# Changes in a nanobody against a Pedobacter DUF4142 protein

The target is a DUF4142 domain-containing protein from an unclassified Pedobacter.

Target sequence: MITSENFYDMTVPEHNYQQLLNEELFKINADPRFPILAKKRVEFSKKYILELNTLLGISGPASSIAISDENHERLVELKKLTGDSFKKELVRLTVESDQQFVGFHVNAISSEGAKDLALREWARQKLPMLTENLSEIQTLH

Starting nanobody, numbered sequentially along its chain: QVQLVETGGGLVQPGGSLRLSCTASGFISSNDAMTWYRQAPGKQRELVAVIRVDTGKTNYTDSVRGRFTISRDNTKNMVYLQMNSLKPEDTAVYYCNVASSSSWGQGTQVTVSS

Backbone model:
């Protein structure tokens, strides 16, 4: 069983990483699909974190929570790329993060998932849009 | 399985007030929460307010904090949403939910328009 604290500690660093990836997606102006999807993802992400904080009664800024060391290294390596190589890697990293994030929510709604039933049901309500976000970014391969 | 019926919506001018009611039939566990969500046309359904069954603790999304109040009738499976200082941005269909349930009612329409 997963505590609300464990869920928060697992998801918020990844959420913050996704925000950094979304900023990079928004900057890809040569293909209008990128900033369009980035904007949709950013809007969902803002509502997501506000709702999670409301549900769990957390008042501090989620943005102060550091991304994982592993994801930081991925961003460092991404920033060394240019042109098409940068774009392809950005999409790959975004897909990987979305897949992991979907997995966090699938695990949370399982019978061995979140102990907090409010959190379990909230996670269930988020899963369709998380899955849609993943599907949409996959179309950019 | 919990069944939910929302009532109390309507048309109101900006600055006005409405009180929504939700009747839940069926068993509600003490470790559950009762919630209000809303969905504006063309928007995703969003969480508005939460009340925990066992503690009575309440939480609100920032856009409604200080204006909306969620409460529960301890003797009945009823939850309320008192909405004060209503704004056009509050226009939506409002749904209540019991956190352990995946069922949704029909919702109640709130329209804030001059």
């Amino acid at each position: 069983m997963i505590t609300s604290e464990n869920f928060y500690d697992m998801t918020v660093p990844e959420h913050n990483y996704q925000q950094l990836l979304n900023e990079e997606l928004f900057k890809i102006n040569a293909d209008p699909r990128f900033p369009i999807l980035a904007k949709k993802r950013v809007e969902f992400s803002k509502k997501y974190i506000l709702e999670l904080n409301t549900l769990l009664g957390i008042s501090g800024p989620a943005s102060s929570i550091a991304i994982s060391d592993e994801n930081h290294e991925r961003l460092v390596e991404l920033k060394k790329l240019t042109g098409d190589s940068f774009k392809k890697e950005l999409v790959r990293l975004t897909v990987e993060s979305d897949q992991q994030f979907v997995g966090f929510h699938v695990n949370a709604i399982s019978s061995e998932g979140a102990k907090d039933l409010a959190l379990r049901e909230w996670a269930r309500q988020k899963l369709p849009m998380l899955t849609e976000n993943l599907s949409e970014i996959q179309t950019l391969h | 399985q919990v069944q939910l019926v929302e009532t109390g919506g309507g048309l109101v001018q900006p600055g006005g007030s409405l009180r929504l009611s939700c009747t839940a039939s069926g068993f509600i566990s003490s470790n559950d929460a009762m919630t209000w969500y809303r969905q504006a046309p063309g928007k995703q359904r969003e969480l508005v307010a939460v009340i925990r069954v066992d503690t009575g603790k309440t939480n609100y999304t920032d856009s409604v904090r200080g204006r909306f109040t969620i409460s529960r009738d301890n003797t009945k499976n009823m939850v309320y949403l008192q909405m004060n200082s209503l704004k056009p941005e509050d226009t939506a269909v409002y749904y209540c939910n019991v956190a352990s349930s995946s069922s949704w009612g029909q919702g109640t329409q709130v329209t804030v328009s001059s």

All structures and binding outcomes here are computed predictions, and none comes from an experiment.

## 1. Arginine 52 to methionine

With methionine at this CDR2 position, the nanobody is predicted to bind more weakly than the starting design, which remains the reference. Arg52 forms a salt bridge with target Asp116 and a hydrogen bond to the backbone of target Leu55. Methionine's uncharged side chain can supply neither, which may be why the mutant cannot be placed reliably on the target.

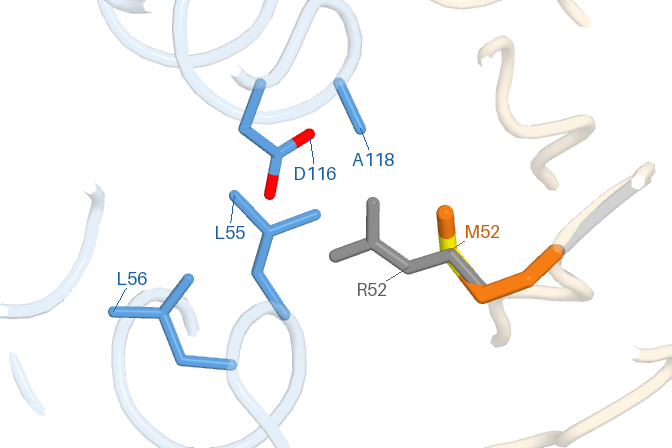
Arginine 52 (gray) to methionine (orange), with the mutant overlaid on the reference pose and target Leu55, Leu56, Asp116 and Ala118 in blue. In every panel, a dashed line is a polar contact in that particular model; the text goes by what most predictions agree on, which may be fewer bonds.

## 2. Serine 102 to asparagine

Predicted affinity increases with this CDR3 change, and the mutant becomes the reference. Ser102 only grazes target Glu121 and Arg124, and asparagine holds no lasting contact, so the benefit seems indirect. Elsewhere, nanobody Asn31 gains hydrogen bonds to the backbone of target Lys115 and Leu117, and nanobody Tyr37 gains one to target Gln125. Nanobody Ala99 stops resting against target Ala118.

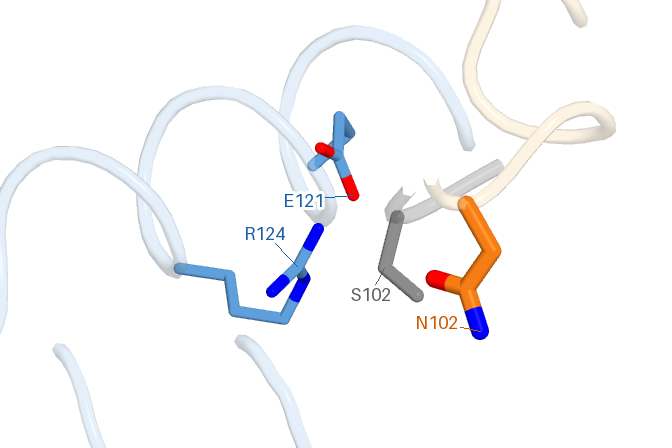
Serine 102 to asparagine, beside target Glu121 and Arg124.

## 3. Threonine 58 to isoleucine

This CDR2 mutant is predicted to bind more tightly, so Ile58 joins Asn102 in the reference. Neither threonine nor isoleucine keeps contact with the target. The hydrogen bond from nanobody Arg52 to the backbone of target Leu55, seen in the starting design, is regained, perhaps because the change helps position the loop.

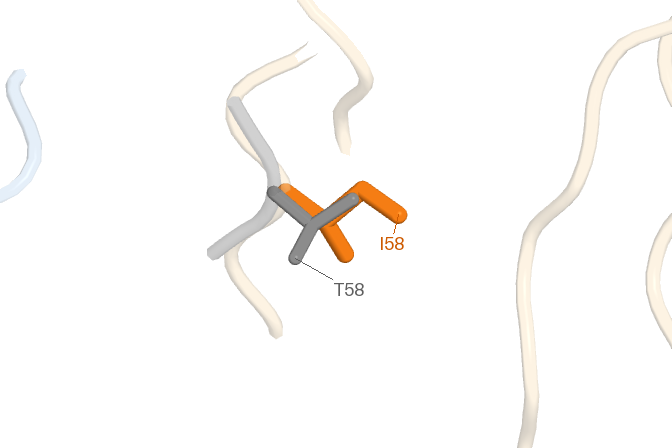
Threonine 58 to isoleucine, with no target residue near enough to show.

## 4. Alanine 99 to serine

Serine at this CDR3 position makes binding less likely, by the model, and is not kept. Ala99 lies against target Leu117 in the reference, while serine touches both Leu117 and Glu121. The added contact brings no advantage, possibly because a hydroxyl is costly to remove from water without a hydrogen bond in return.

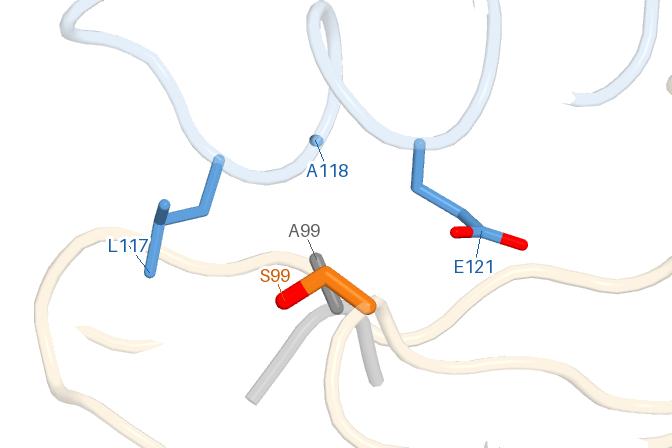
Alanine 99 to serine, near target Leu117, Ala118 and Glu121.

## 5. Aspartate 32 to glutamate

Lengthening this acidic CDR1 side chain decreases predicted affinity, and the reference stands. Asp32 merely brushes target Leu117 and Ala118, whereas glutamate settles against Leu117. However, its nanobody neighbour Asn31 loses its hydrogen bonds to the backbone of target Lys115 and Leu117, suggesting that the extra length disturbs the loop's fit.

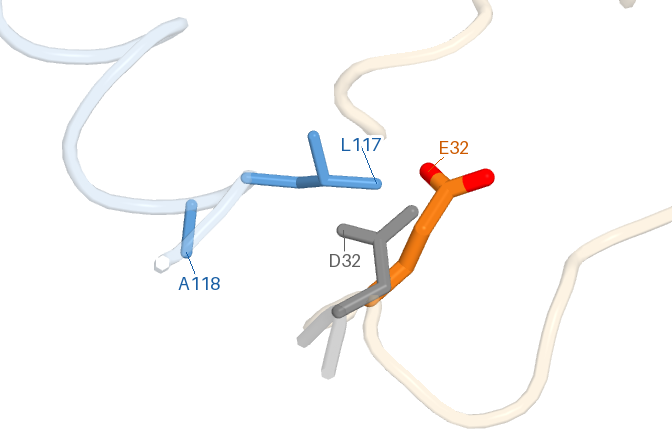
Aspartate 32 to glutamate, with target Leu117 and Ala118.

## 6. Aspartate 32 to glycine

The glycine mutant is predicted to bind far more weakly and is set aside. Aspartate's light contact with target Leu117 and Ala118 disappears, as does the backbone-to-backbone hydrogen bond between nanobody Asn31 and target Leu117. Nanobody Ala99 does regain target Ala118. Glycine may loosen CDR1, although the contacts alone hardly explain so large a loss.

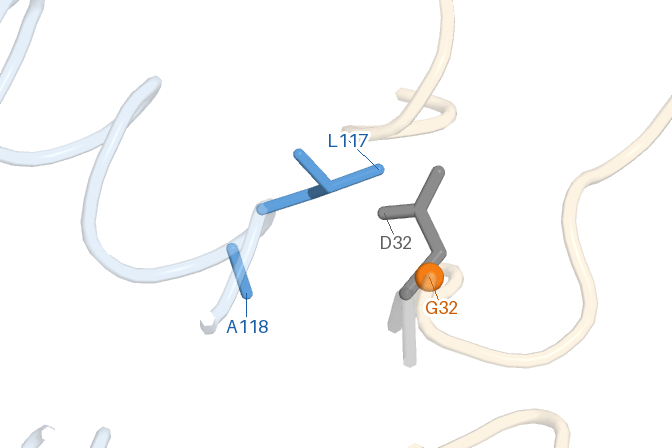
Aspartate 32 to glycine, next to target Leu117 and Ala118.

## 7. Arginine 52 to glycine

Removing this side chain sharply decreases predicted affinity, so arginine stays. Glycine has nothing with which to reach target Asp116 or the backbone of target Leu55, and no dependable arrangement of the complex emerges.

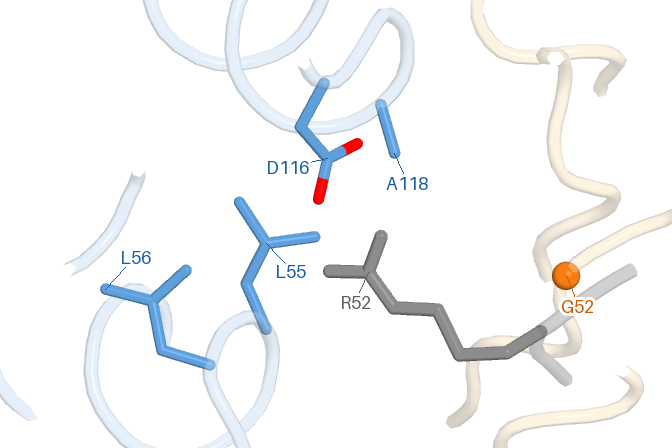
Arginine 52 to glycine, facing target Leu55, Leu56, Asp116 and Ala118.

## 8. Arginine 52 to aspartate

With the charge reversed, the nanobody is much less likely to bind, by the model, and the change is dropped. Its position on the target is uncertain. In the reference geometry, a short acid would replace the positive partner of target Asp116, presumably turning attraction into repulsion.

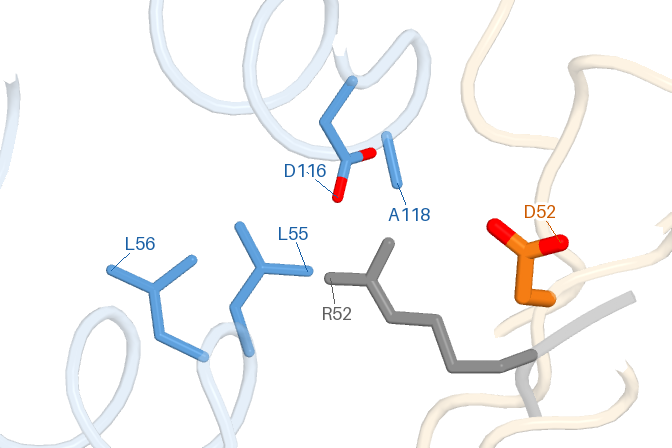
Arginine 52 to aspartate, near target Leu55 and Asp116.

## 9. Asparagine 31 to aspartate

Predicted affinity decreases steeply with this CDR1 change, leaving the reference as it is. Asn31 rests on target Leu117 and hydrogen-bonds to the target backbone at Lys115 and Leu117. Aspartate only skims Leu117, and a new contact between nanobody Ala33 and target Ala118 does not compensate. The two side chains are similar in shape, so negative charge near the target loop carrying Asp116 is a plausible cause.

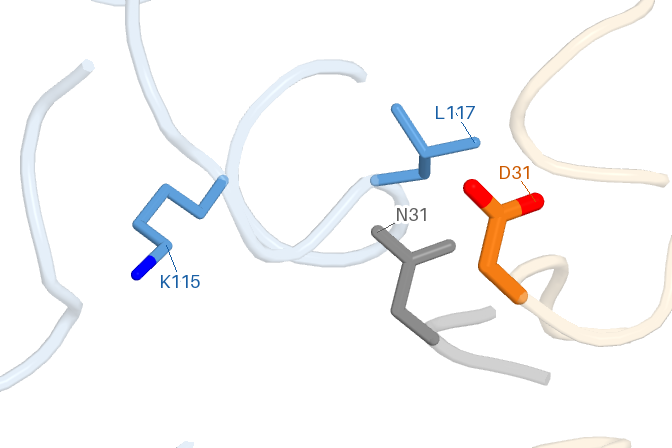
Asparagine 31 to aspartate, beside target Lys115 and Leu117.

## 10. Alanine 99 to tyrosine

Much weaker binding is predicted for the tyrosine mutant, which is discarded. Alanine sits against target Leu117, but with tyrosine the model finds no convincing binding mode. A rigid ring tipped with a hydroxyl may be too bulky or too polar for this site.

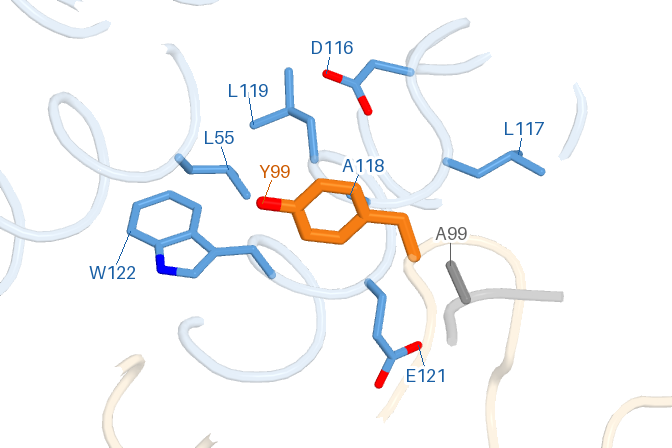
Alanine 99 to tyrosine, overlaid on the reference pose among target residues including Leu117, Ala118, Glu121 and Trp122.

## 11. Arginine 52 to lysine

Lysine preserves the positive charge, yet predicted affinity decreases greatly and arginine is retained. The mutant has no trustworthy pose. Charge alone appears insufficient: arginine's longer reach and broad guanidinium group probably let it engage target Asp116 and the Leu55 backbone together.

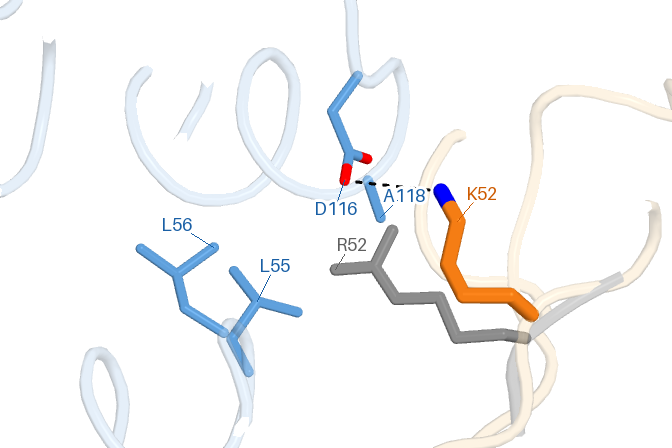
Arginine 52 to lysine, with target Leu55, Leu56, Asp116 and Ala118.

## 12. Alanine 99 to threonine

By the model, this mutant is far less likely to bind, and it is not carried forward. Alanine's contact with target Leu117 gives way to a poorly defined complex. Threonine shares a hydroxyl with serine and tyrosine, which suggests that polarity is unwelcome here.

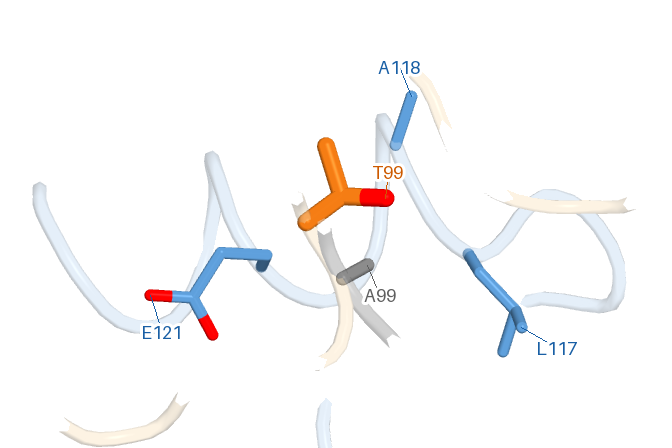
Alanine 99 to threonine, near target Leu117, Ala118 and Glu121.

## 13. Asparagine 31 to isoleucine

Predicted affinity is essentially unchanged, and the reference keeps asparagine. Isoleucine gives up the contacts with target Lys115 and Leu117. Nanobody Asp32 instead leans on Leu117 and hydrogen-bonds to its backbone, though it also approaches the like charge of target Asp116. The neighbour seems to make up for what position 31 loses.

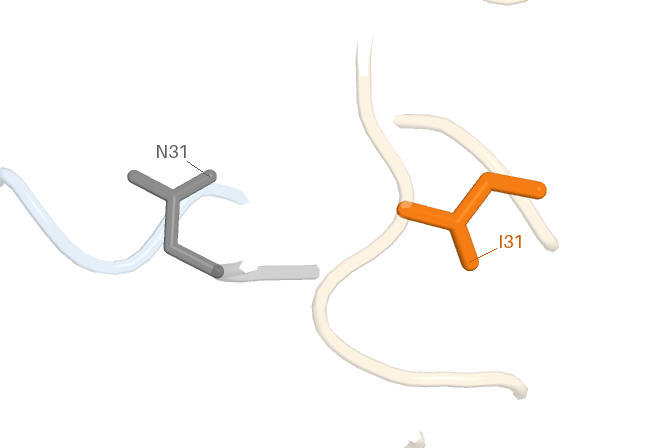
Asparagine 31 to isoleucine, with the reference overlaid on the mutant's pose and no target residue close enough to show.

## 14. Arginine 52 to leucine

With leucine, the nanobody is predicted to bind far more weakly, and the reference is unaltered. A hydrocarbon side chain cannot reproduce arginine's polar bonds to target Asp116 and Leu55, and the pose is unresolved. As with methionine, hydrophobic bulk appears to be no substitute.

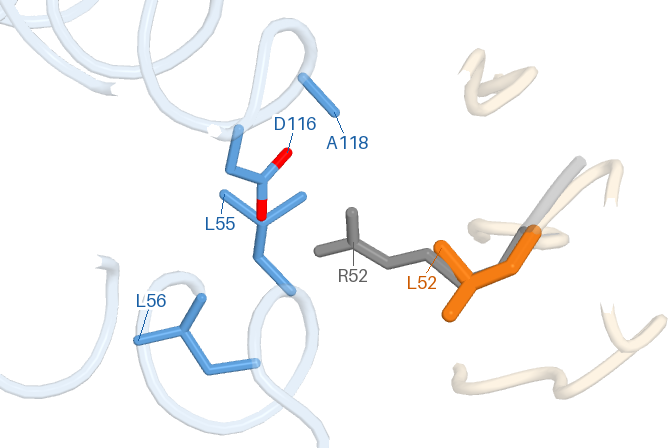
Arginine 52 to leucine, overlaid on the reference pose near target Leu55 and Asp116.

## 15. Asparagine 59 to histidine

This CDR2 change brings a large decrease in predicted affinity and is rejected. Asn59 lies against Thr54 on a target helix, whereas the mutant cannot be positioned with confidence. The larger histidine ring may not fit there, but a single substitution cannot separate size from chemistry.

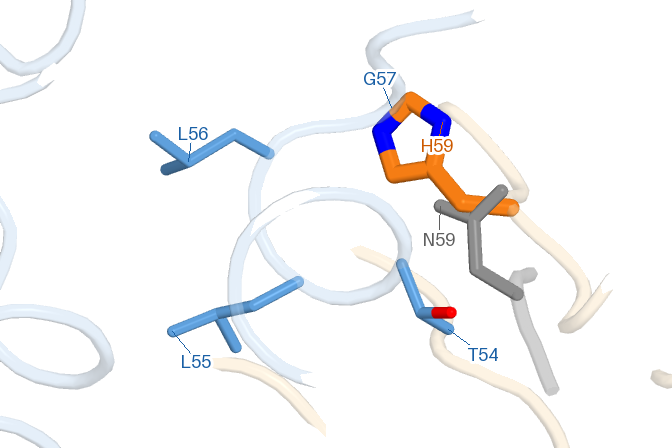
Asparagine 59 to histidine, beside target Thr54, Leu55, Leu56 and Gly57.

## 16. Alanine 99 to isoleucine

The isoleucine mutant is predicted to bind more tightly and becomes the reference. The pose shifts, and position 99 exchanges target Leu117 for Ala118, Glu121 and Trp122. Isoleucine is branched like threonine but wholly nonpolar, so it probably suits a helical surface bearing alanine and tryptophan.

Nanobody Arg52 now also presses against target Asp116 and Ala118, and nanobody Asn59 against target Leu55. In exchange, nanobody Asn31 loses its hydrogen bonds to target Lys115 and Leu117, and framework Leu47 loses a backbone hydrogen bond to target Glu51.

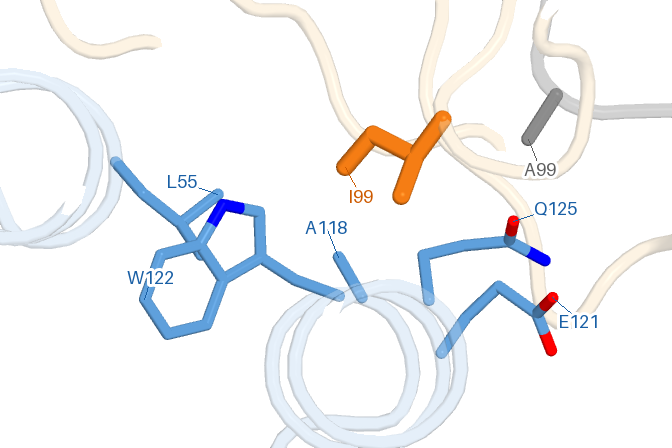
Alanine 99 to isoleucine, with the reference overlaid on the mutant's pose near target Leu55, Ala118, Glu121, Trp122 and Gln125.

## 17. Aspartate 32 to tyrosine

Predicted affinity decreases relative to the new reference, so aspartate stays. Asp32 now makes only glancing contact with target Glu121, while tyrosine spreads over Leu117, Ala118 and Glu121, and nanobody Ser30 also meets Glu121. However, nanobody Asn31 and Arg52 lose their packing against target Leu117 and Asp116, respectively, and framework Asp62 loses its hydrogen bond to the backbone of target Gly60. The local gain seems to cost more across the rest of the interface.

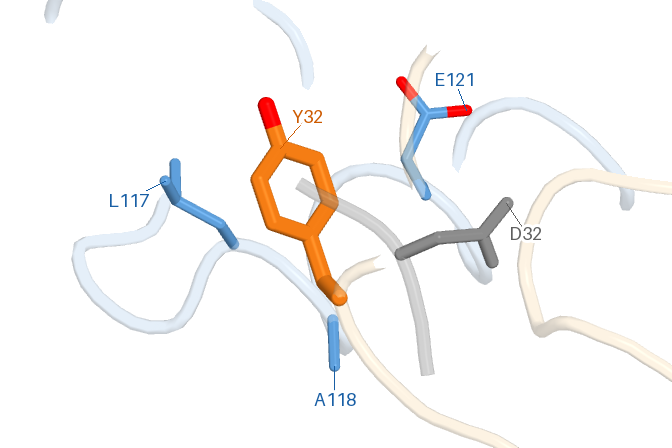
Aspartate 32 to tyrosine, with target Leu117, Ala118 and Glu121.

## The final design and what the predictions favor

The best design carries serine 102 to asparagine, threonine 58 to isoleucine and alanine 99 to isoleucine. It is predicted to bind far more tightly than the starting nanobody, through a confidently modelled interface.

Final sequence: QVQLVETGGGLVQPGGSLRLSCTASGFISSNDAMTWYRQAPGKQRELVAVIRVDTGKINYTDSVRGRFTISRDNTKNMVYLQMNSLKPEDTAVYYCNVISSNSWGQGTQVTVSS

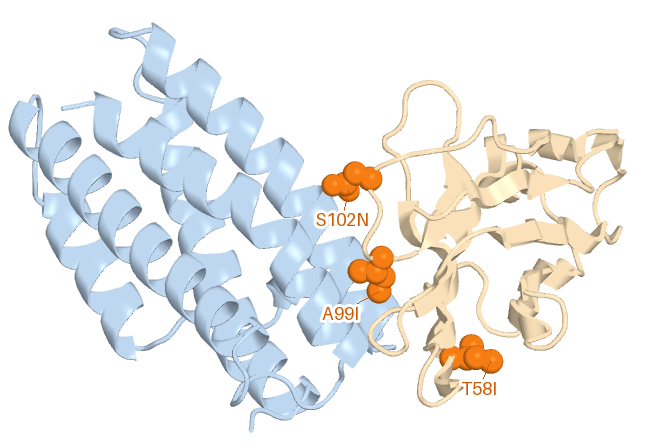
The final complex, with the target in pale blue, the nanobody in pale orange and the changed side chains as orange spheres.

The predictions most clearly favor arginine at nanobody position 52, linking target Asp116 to the Leu55 backbone. Every replacement tried fares worse, even lysine. At position 99 they favor an aliphatic side chain, with isoleucine against target Ala118, Glu121 and Trp122, and they disfavor the hydroxyl-bearing residues.

Around these, nanobody Leu47, Val50 and Asn59 cover the target stretch from Glu51 to Gly57, with asparagine preferred to histidine at 59. Polar framework residues Thr61, Asp62 and Arg65 supply hydrogen bonds around target Thr54, Ser59 and Gly60, and the backbone of nanobody Ser100 bonds to target Gln125. Of these supporting positions, only 59 is varied.

In CDR1, the predictions accept neutral asparagine or isoleucine at 31 but disfavor aspartate, while at 32 they prefer aspartate to glutamate, glycine or tyrosine. They also favor Ile58 and Asn102, apparently through indirect effects, and count against changes that add local contact at too great a cost to the surrounding fit.